Biochemist: What is the target, and what binds it?

Structural biologist: The target is a Cupin type-1 domain-containing protein from the fabids, a large group of flowering plants, and the sequence here may be just one domain of it. Cupins are known for their β-barrel fold. The binder is a nanobody.

Biochemist: These are the two starting sequences, each numbered sequentially along its own chain, so the nanobody numbers follow no antibody scheme.
Target sequence: MIWFYGAVTCASLHVGEIRPGKLRGNHRHHDCNETFVIWGAATKFRLENNEVADNGYAEVTIGKDEVAVAASPSHKAHALINVDPIRSTFIIGCQDSVISYNASSSDFNVWKDL
Starting nanobody: QVQLVESGGGLVQAGGSLRLSCAASGRTLGLLTMAWFRQAPGKEREFVAAVSLGGITYYADSVKGRFTISRDNAKNTVFLQMNSLKPEDTAVYYCAASHIDGRRHPVERFAYWGQGTQVTVSS

Structure prediction before any mutation:
Amino acid sequence: MIWFYGAVTCASLHVGEIRPGKLRGNHRHHDCNETFVIWGAATKFRLENNEVADNGYAEVTIGKDEVAVAASPSHKAHALINVDPIRSTFIIGCQDSVISYNASSSDFNVWKDL
Amino acid sequence: QVQLVESGGGLVQAGGSLRLSCAASGRTLGLLTMAWFRQAPGKEREFVAAVSLGGITYYADSVKGRFTISRDNAKNTVFLQMNSLKPEDTAVYYCAASHIDGRRHPVERFAYWGQGTQVTVSS
Repeated sequence: MIWFYGAVTCASLHVGEIRPGKLRGNHRHHDCNETFVIWGAATKFRLENNEVADNGYAEVTIGKDEVAVAASPSHKAHALINVDPIRSTFIIGCQDSVISYNASSSDFNVWKDL
Repeated sequence: QVQLVESGGGLVQAGGSLRLSCAASGRTLGLLTMAWFRQAPGKEREFVAAVSLGGITYYADSVKGRFTISRDNAKNTVFLQMNSLKPEDTAVYYCAASHIDGRRHPVERFAYWGQGTQVTVSS
């Protein structure tokens, strides 16, 4: 039996602030899964979904009055977009392996509209 | 790719019980929330219950005390034990999974859906 106490493996931890109208991500990691704790502002989480025929992603909004955890599996592009006119979004992010600086382990600028 | 397959639906008399199961397969890492929704004829799909990867549960007011959600993370399976069933519980029940864990469970947060299983409660 496997129990997921804490729910994440975290080899690299980072903290971030996304100011009104700004974004973080718009990239795809090939060698790690990433998990975010998100709060503070109305924030869209965009995640690649190649099974969706229209545009290859799904978006959900996390409200300014809640705290949520979002998972971005390896090989799926993600973005966190602060859509709040005033408040900052805050994140704590975890990657379950250390990303190589010298390898093509990530794709950047995945979505042109962002 | 994630597939969700429900089972356990059927016809039951009011006051009876049913247990629904939903097995997730494929790339199931990162499915932080599994949930049940239902849709009766002529109505919008509504939230029934959710359970986080860490075991935190959420229920719609209409089912609290009668329904119990649980998950077996090793088997990637979620269950809905439905007791004291009423005719108003008649609906197609859908299993759903999300990459989001939080207190709110709008339909839009769920990226993956099963085909549904019919539950009919006769009076």

Structural biologist: The site combines a greasy strand surface, including target F45, L47, V60, V69, A70 and A71, with loops around F4 to V8, N33, N49 to V52, G63 to V67 and P73 to K76. Target E51, D65 and E66 add negative charge, and K76 adds a positive one. Every structure and binding effect discussed here is a computational prediction; none is a laboratory measurement.

Biochemist: The first trial is R27->Y/L32->F/H99->E/Y112->W. In the starting design, binder R27 hydrogen-bonds to target S74, L32 lies on V69, A70 and A71, H99 covers L47, A71 and P73 and pairs backbone to backbone with A71, and Y112 grazes K76. What happens?

Structural biologist: Predicted affinity is far lower, so the starting design remains the current lead. The model finds no credible way for this variant to sit, leaving no new contacts to read. One plausible factor is E99, whose charge suits the greasy surface near L47 and A71 poorly, but four substitutions share the result.

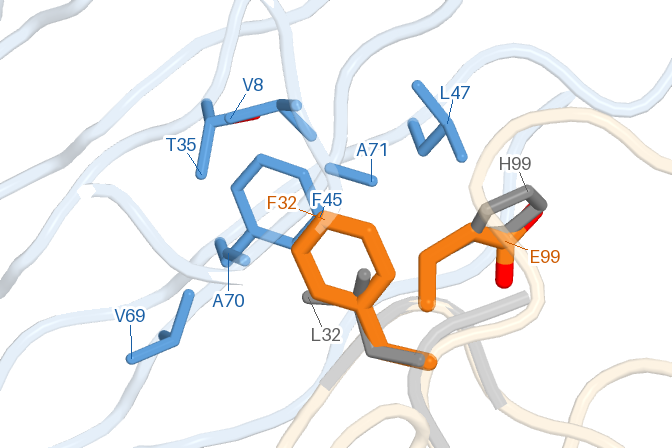
Close-up of H99->E and L32->F near target L47, V69, A70 and A71, with the old side chains gray, the new ones orange and the target's residues blue. These views use one predicted model apiece and draw its polar contacts as dashes; only those that persist from model to model count as bonds in the text.

Biochemist: Next, from that same lead, comes L29->P/G30->N/L32->M/L53->I. Binder L29 rests on target N33, G30 brushes A71, L32 covers V69, A70 and A71, and L53 just reaches A7.

Structural biologist: This is expected to be a much weaker binder, and the lead stays. Again no trustworthy pose emerges. Proline at 29 may be part of the reason, since it restricts the backbone of a loop, but the trial cannot separate it from the other three.

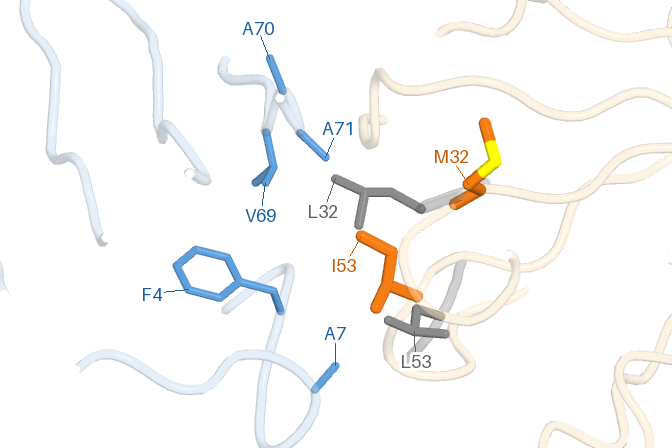
Close-up of L32->M and L53->I, with target F4, A7, V69, A70 and A71.

Biochemist: Then L29->M/G30->S/A111->G/Y112->F. The first two positions are as just described; A111 grazes target N49 and Y112 grazes K76.

Structural biologist: The combination is predicted to be deleterious, and the lead is unchanged. The nanobody shifts on the target: M29, S30 and G111 have no lasting contact, and F112 only brushes N49. Binder L31 now meets N33 and P73, while L32 leaves V69, A70 and A71. Losing that greasy contact probably contributes.

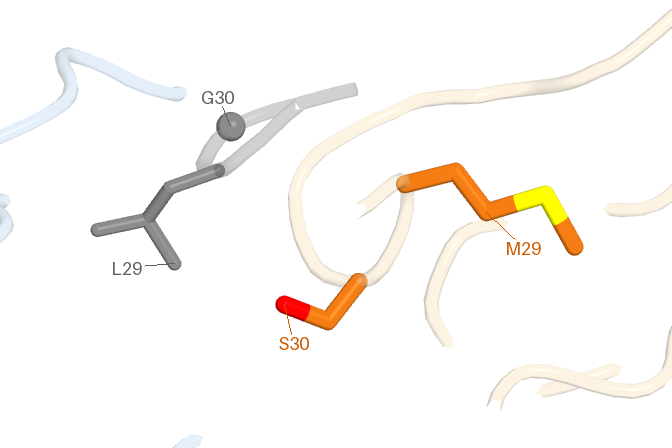
Close-up of L29->M and G30->S, with the old binder laid onto the new pose and no target residue close enough to be drawn.

Biochemist: The next trial is G30->S/D101->V. G30 brushes target A71, and D101 pairs backbone to backbone with V69.

Structural biologist: Predicted affinity is far lower, and the lead holds. No reliable pose is found, so the contacts offer no explanation. Valine can in principle keep a backbone pairing, which makes the size of the drop hard to account for.

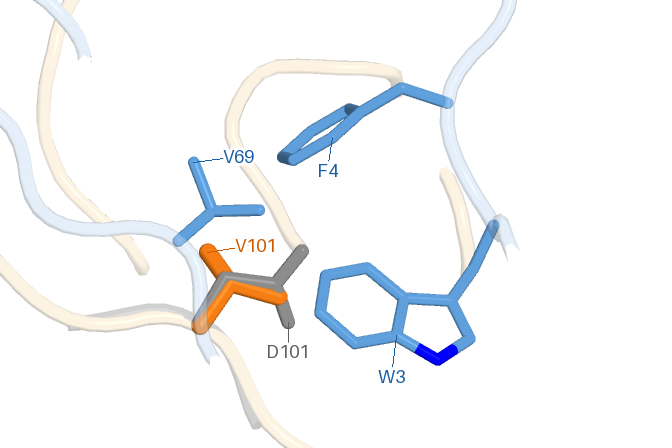
Close-up of D101->V, with target W3, F4 and V69.

Biochemist: Now I56->S/H99->Y/D101->V/G102->S, still on the starting design. I56 has no steady contact, H99 covers target L47, A71 and P73, D101 has its backbone pairing with V69, and G102 grazes V67.

Structural biologist: This one is expected to be a stronger binder and becomes the current lead. The side chain of S56 hydrogen-bonds to the backbone of target W3. Y99 keeps the old contacts and adds K76, V101 keeps the pairing with V69, and S102 hydrogen-bonds to E66 and touches A68. T28 and L31 move onto P73, L31 also meets N33, and L32 lets go of V69, A70 and A71. The larger aromatic ring and the new polar contacts probably outweigh that loss, though no single substitution can be credited.

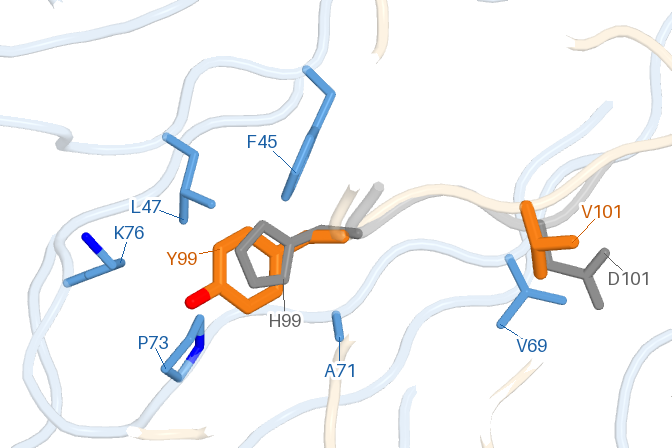
Close-up of H99->Y and D101->V, with target F45, L47, V69, A71, P73 and K76.

Biochemist: On this new lead, the trial is L53->H/Y58->N. L53 has no steady contact here, and Y58 grazes target W3 and F4.

Structural biologist: It is predicted to be neutral, so the lead is kept. H53 hydrogen-bonds to target Y5 and lies against Y5 and V8, while N58 touches nothing steadily. S52 and S56 gain contacts with Y5 and F4, and G54 pairs backbone to backbone with A7, but Y112 loses a hydrogen bond to E51. Gains and losses may roughly cancel.

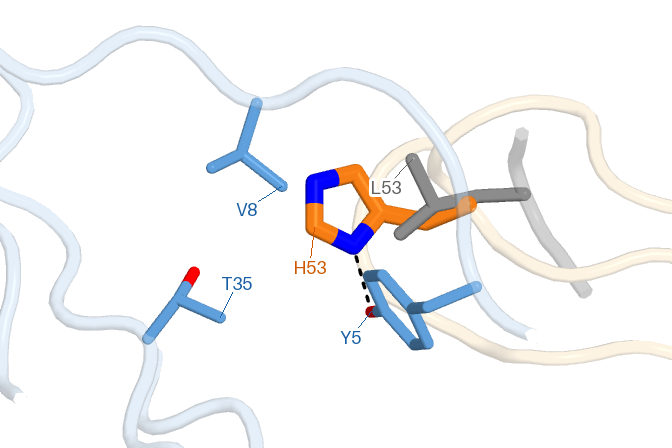
Close-up of L53->H, with target Y5, V8 and T35.

Biochemist: A single substitution follows: L29->S. In the current lead, L29 has no steady contact with the target.

Structural biologist: Predicted affinity is higher, and this becomes the current lead. S29 itself only brushes target N33 and P73. The larger change is nearby: L32 returns to V69, A70 and A71, while T28 and L31 give up their contacts with P73 and N33. A small polar residue may let the loop settle with L32 on the greasy strand.

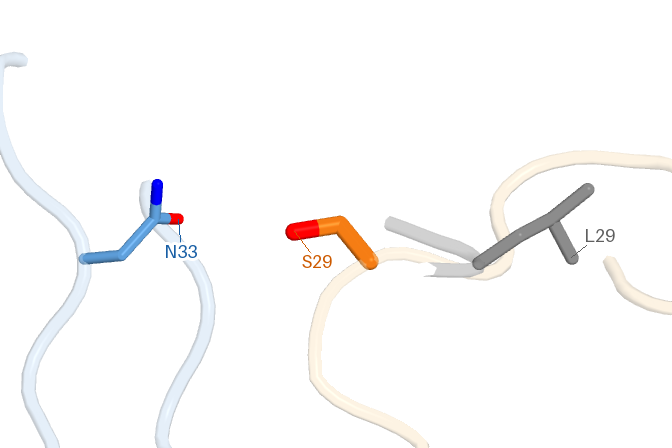
Close-up of L29->S, with target N33.

Biochemist: Next is S56->I/Y58->N/Y99->S/R109->K. S56 grazes target W3 and Y58 grazes I2. Y99 covers L47, P73 and K76 and pairs with the backbone of A71. R109 lies on V60, hydrogen-bonds to the backbone of T61 and forms a salt bridge with E66.

Structural biologist: This is expected to be a far weaker binder, and the lead stays. I56 and N58 have no steady contact. S99 keeps the backbone pairing but reaches only A71, and K109 merely brushes V60. S102 also loses its contacts with E66, although the backbone of R104 gains a hydrogen bond there. Smaller or less engaged side chains at 99 and 109 are the likeliest reason, without a way to divide the blame.

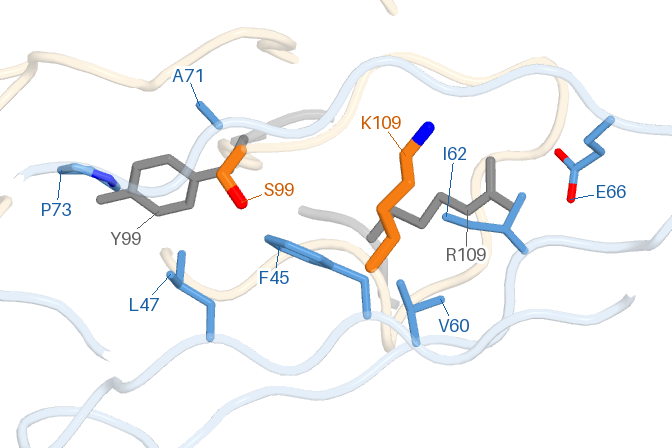
Close-up of Y99->S and R109->K, with target L47, V60, E66, A71 and P73 among the residues drawn.

Biochemist: Then S29->I/L53->M. S29 brushes target N33 and P73, and L53 now rests on A7.

Structural biologist: The pair is predicted to be deleterious, and the lead is unchanged. The pose shifts: I29 has no steady contact, M53 moves to A71, and L31 takes up N33 and P73 as L32 leaves V69, A70 and A71. Binder R27 also comes near target K76, and those like charges should repel.

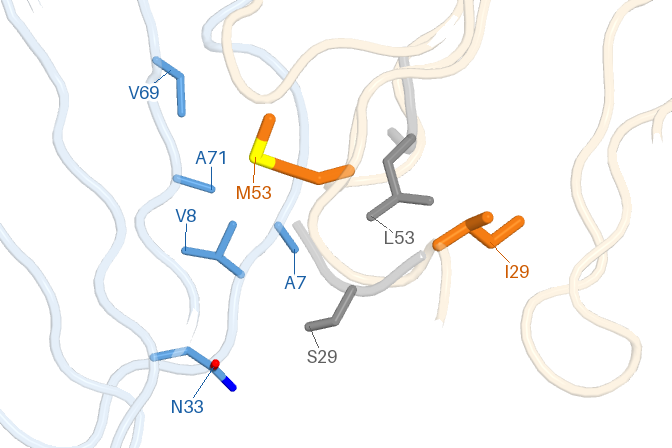
Close-up of L53->M and S29->I, with target A7, V8, N33, V69 and A71.

Biochemist: Another single substitution: Y58->I. Y58 grazes target I2.

Structural biologist: It is predicted to make little difference, so the lead remains. I58 rests on W3, and the backbone of Q1 gains a hydrogen bond to E51. This edge position seems to contribute little either way.

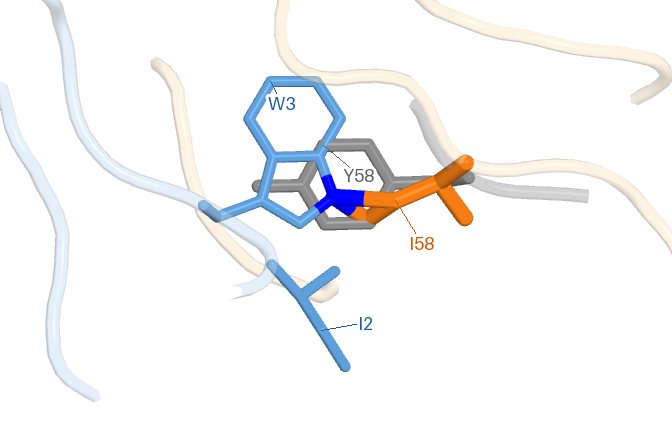
Close-up of Y58->I, with target I2 and W3.

Biochemist: The next trial is L32->W/S52->W/S102->N/R104->H. L32 covers target V69, A70 and A71, S52 grazes W3, S102 hydrogen-bonds to E66 and touches A68, and R104 lies against E66.

Structural biologist: Predicted affinity is far lower, and the lead holds. W32 still meets V69 and A71 and adds V8 and T35, W52 lies on F4, and N102 keeps its hydrogen bond to E66. H104 only grazes E66. Q1, R27 and G54 even gain hydrogen bonds, so the contacts do not fully explain the drop; weaker charge pairing at 104 is one possibility.

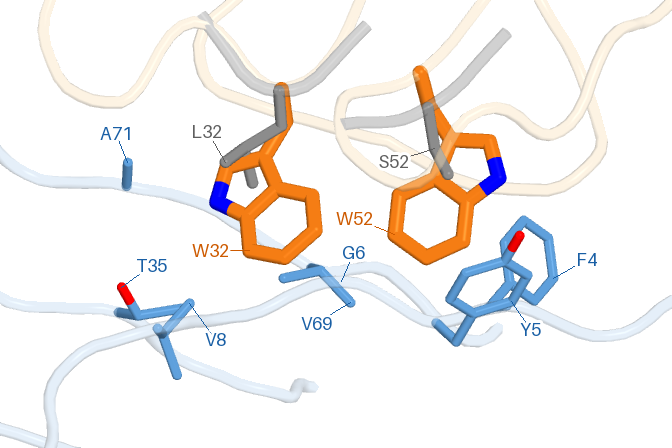
Close-up of L32->W and S52->W, with target F4, Y5, G6, V8, T35, V69 and A71.

Biochemist: Now S56->G/Y99->W. S56 grazes target W3, while Y99 covers L47, P73 and K76 and pairs with A71.

Structural biologist: This is expected to hurt binding, so the lead stays. G56 still grazes W3. W99 keeps L47 and the A71 pairing but exchanges P73 and K76 for N49. The backbones of Q1 and V2 gain hydrogen bonds to E51, and S102 gains one to the backbone of V67, so the contacts leave the loss only partly explained. The bulkier ring may fit less well.

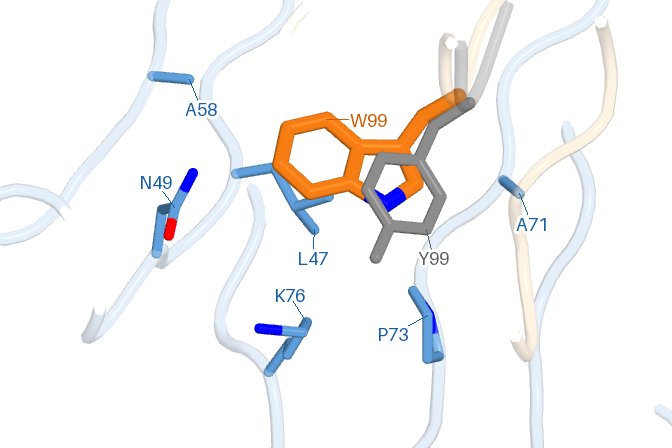
Close-up of Y99->W, with target L47, N49, A71, P73 and K76 among the residues drawn.

Biochemist: Next comes S29->T/L32->A/R109->F/Y112->W. S29 brushes target N33 and P73, L32 covers V69, A70 and A71, R109 contacts V60, T61 and E66 as before, and Y112 grazes E51 and K76.

Structural biologist: The set is predicted to be strongly deleterious, and the lead is kept. T29 behaves like S29, and W112 gains a hydrogen bond to E51. But A32 has no steady contact, F109 keeps only V60, and S102 no longer touches E66 or A68. Phenylalanine has no charge to pair with E66, a likely part of the loss.

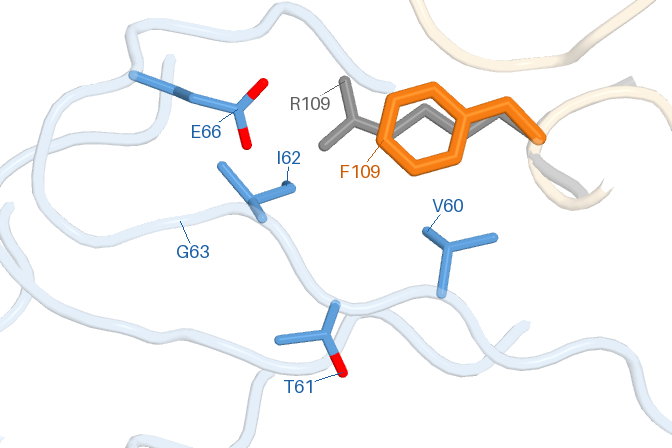
Close-up of R109->F, with target V60, T61, I62, G63 and E66.

Biochemist: The following trial is G30->S/L53->W. G30 grazes target A71, and L53 rests on A7.

Structural biologist: The pair is expected to help, and it becomes the current lead. S30 now touches P73. W53 covers G6 and A7, and its side chain hydrogen-bonds to the backbone of A7. R27 regains hydrogen bonds to S74, and Y112 gains one to N49. A large aromatic side chain that can also hydrogen-bond plausibly suits this loop, but the two substitutions are not separated.

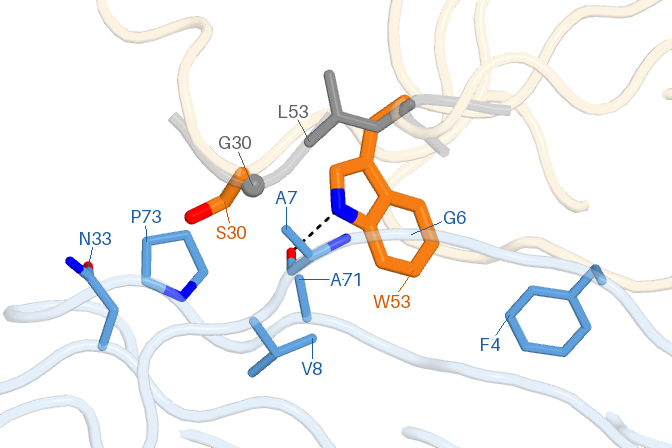
Close-up of L53->W and G30->S, with target G6, A7, V8, N33, A71 and P73 among the residues drawn.

Biochemist: On that lead, consider S56->N/V101->I/E108->D/Y112->R. S56 touches target F4 and hydrogen-bonds to the backbone of Y5. V101 touches F4 and V69 and pairs with the latter's backbone. E108 grazes V60, and Y112 hydrogen-bonds to N49 and E51 while resting on V52.

Structural biologist: Predicted affinity is far lower, and the lead stays. N56 hydrogen-bonds to the backbones of W3 and Y5 but leaves F4. I101 and D108 keep the old contacts. R112 forms a salt bridge with E51 but gives up N49 and V52, Q1 leaves E51, and S102 loses its hydrogen bond to E66. Losing the tyrosine's mixed contacts may matter, yet so large a drop is not fully explained.

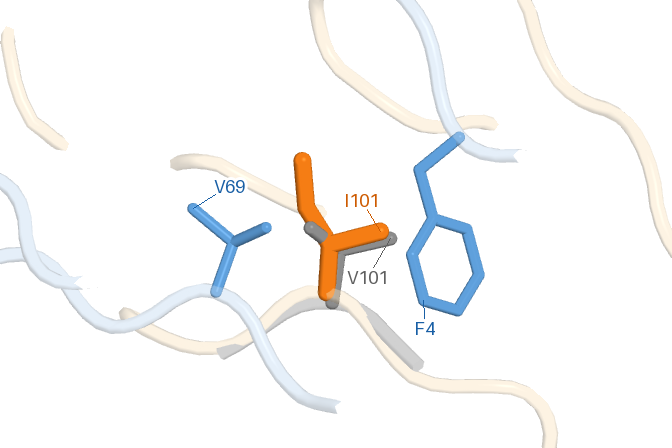
Close-up of V101->I, with target F4 and V69.

Biochemist: And L32->R/G54->Q/E108->V/R109->K? L32 covers target V69, A70 and A71, G54 grazes Y5 and G6, E108 grazes V60, and R109 holds V60, T61 and E66.

Structural biologist: This is expected to be a far weaker binder, so the lead is unchanged. No dependable pose appears, and individual contacts cannot be compared. A charged arginine facing the greasy V69 to A71 stretch is a plausible problem, though not an isolated one.

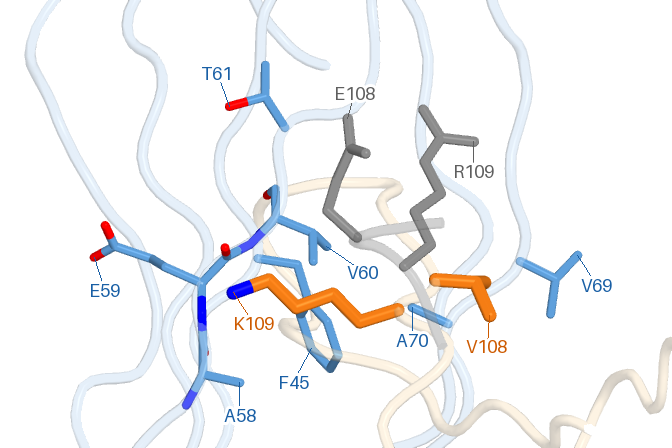
Close-up of R109->K and E108->V, with the variant laid onto the earlier design's pose and target V60, T61, V69 and A70 among the residues drawn.

Biochemist: Which design finishes as the overall best?

Structural biologist: The one carrying S30 and W53, together with the earlier S29, S56, Y99, V101 and S102. Its predicted affinity is far higher than that of the starting design.
Final nanobody: QVQLVESGGGLVQAGGSLRLSCAASGRTSSLLTMAWFRQAPGKEREFVAAVSWGGSTYYADSVKGRFTISRDNAKNTVFLQMNSLKPEDTAVYYCAASYIVSRRHPVERFAYWGQGTQVTVSS

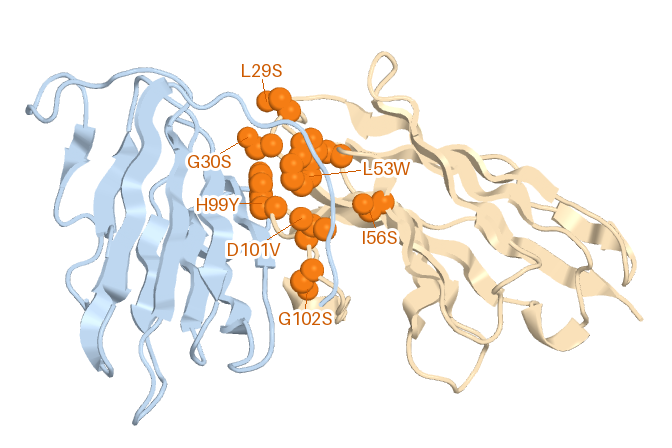
The whole final complex, with the target pale blue, the binder pale orange and the side chains that differ from the start as orange spheres.

Biochemist: So what does this target want from a binder?

Structural biologist: The predictions favor a greasy, well-fitted center with polar and positively charged contacts around it. At binder 32, leucine suits target V69, A70 and A71; every trial replacing it, with F, M, W, A or R, fares far worse, though always alongside other changes. At 99, tyrosine is favored over H, E, S and W as a broad aromatic cover near L47 and P73, again without an isolated test. I100 stays unchanged throughout, filling the greasy pocket of F45, V60 and A70.

Near target E66, the predictions favor keeping arginine at 109, where neither K nor F preserves its contacts, and at 104, where H appears only in a losing combination. Serine at 102 adds a polar contact with E66.

At the edges, serine at 29 has the clearest support, because it helps when tested alone. Tryptophan at 53 looks promising against G6 and A7, and serine at 56 can reach the nearby loop backbone, but both arrive with other changes. Y112 is worth keeping for N49, E51 and V52. Position 58 tolerates isoleucine.

Valine at 101 and serine at 30 each appear in both losing and winning trials, so their value seems to depend on context. What to avoid is charge or lost packing at 32, acid or a very small side chain at 99, and loss of arginine's reach at 109.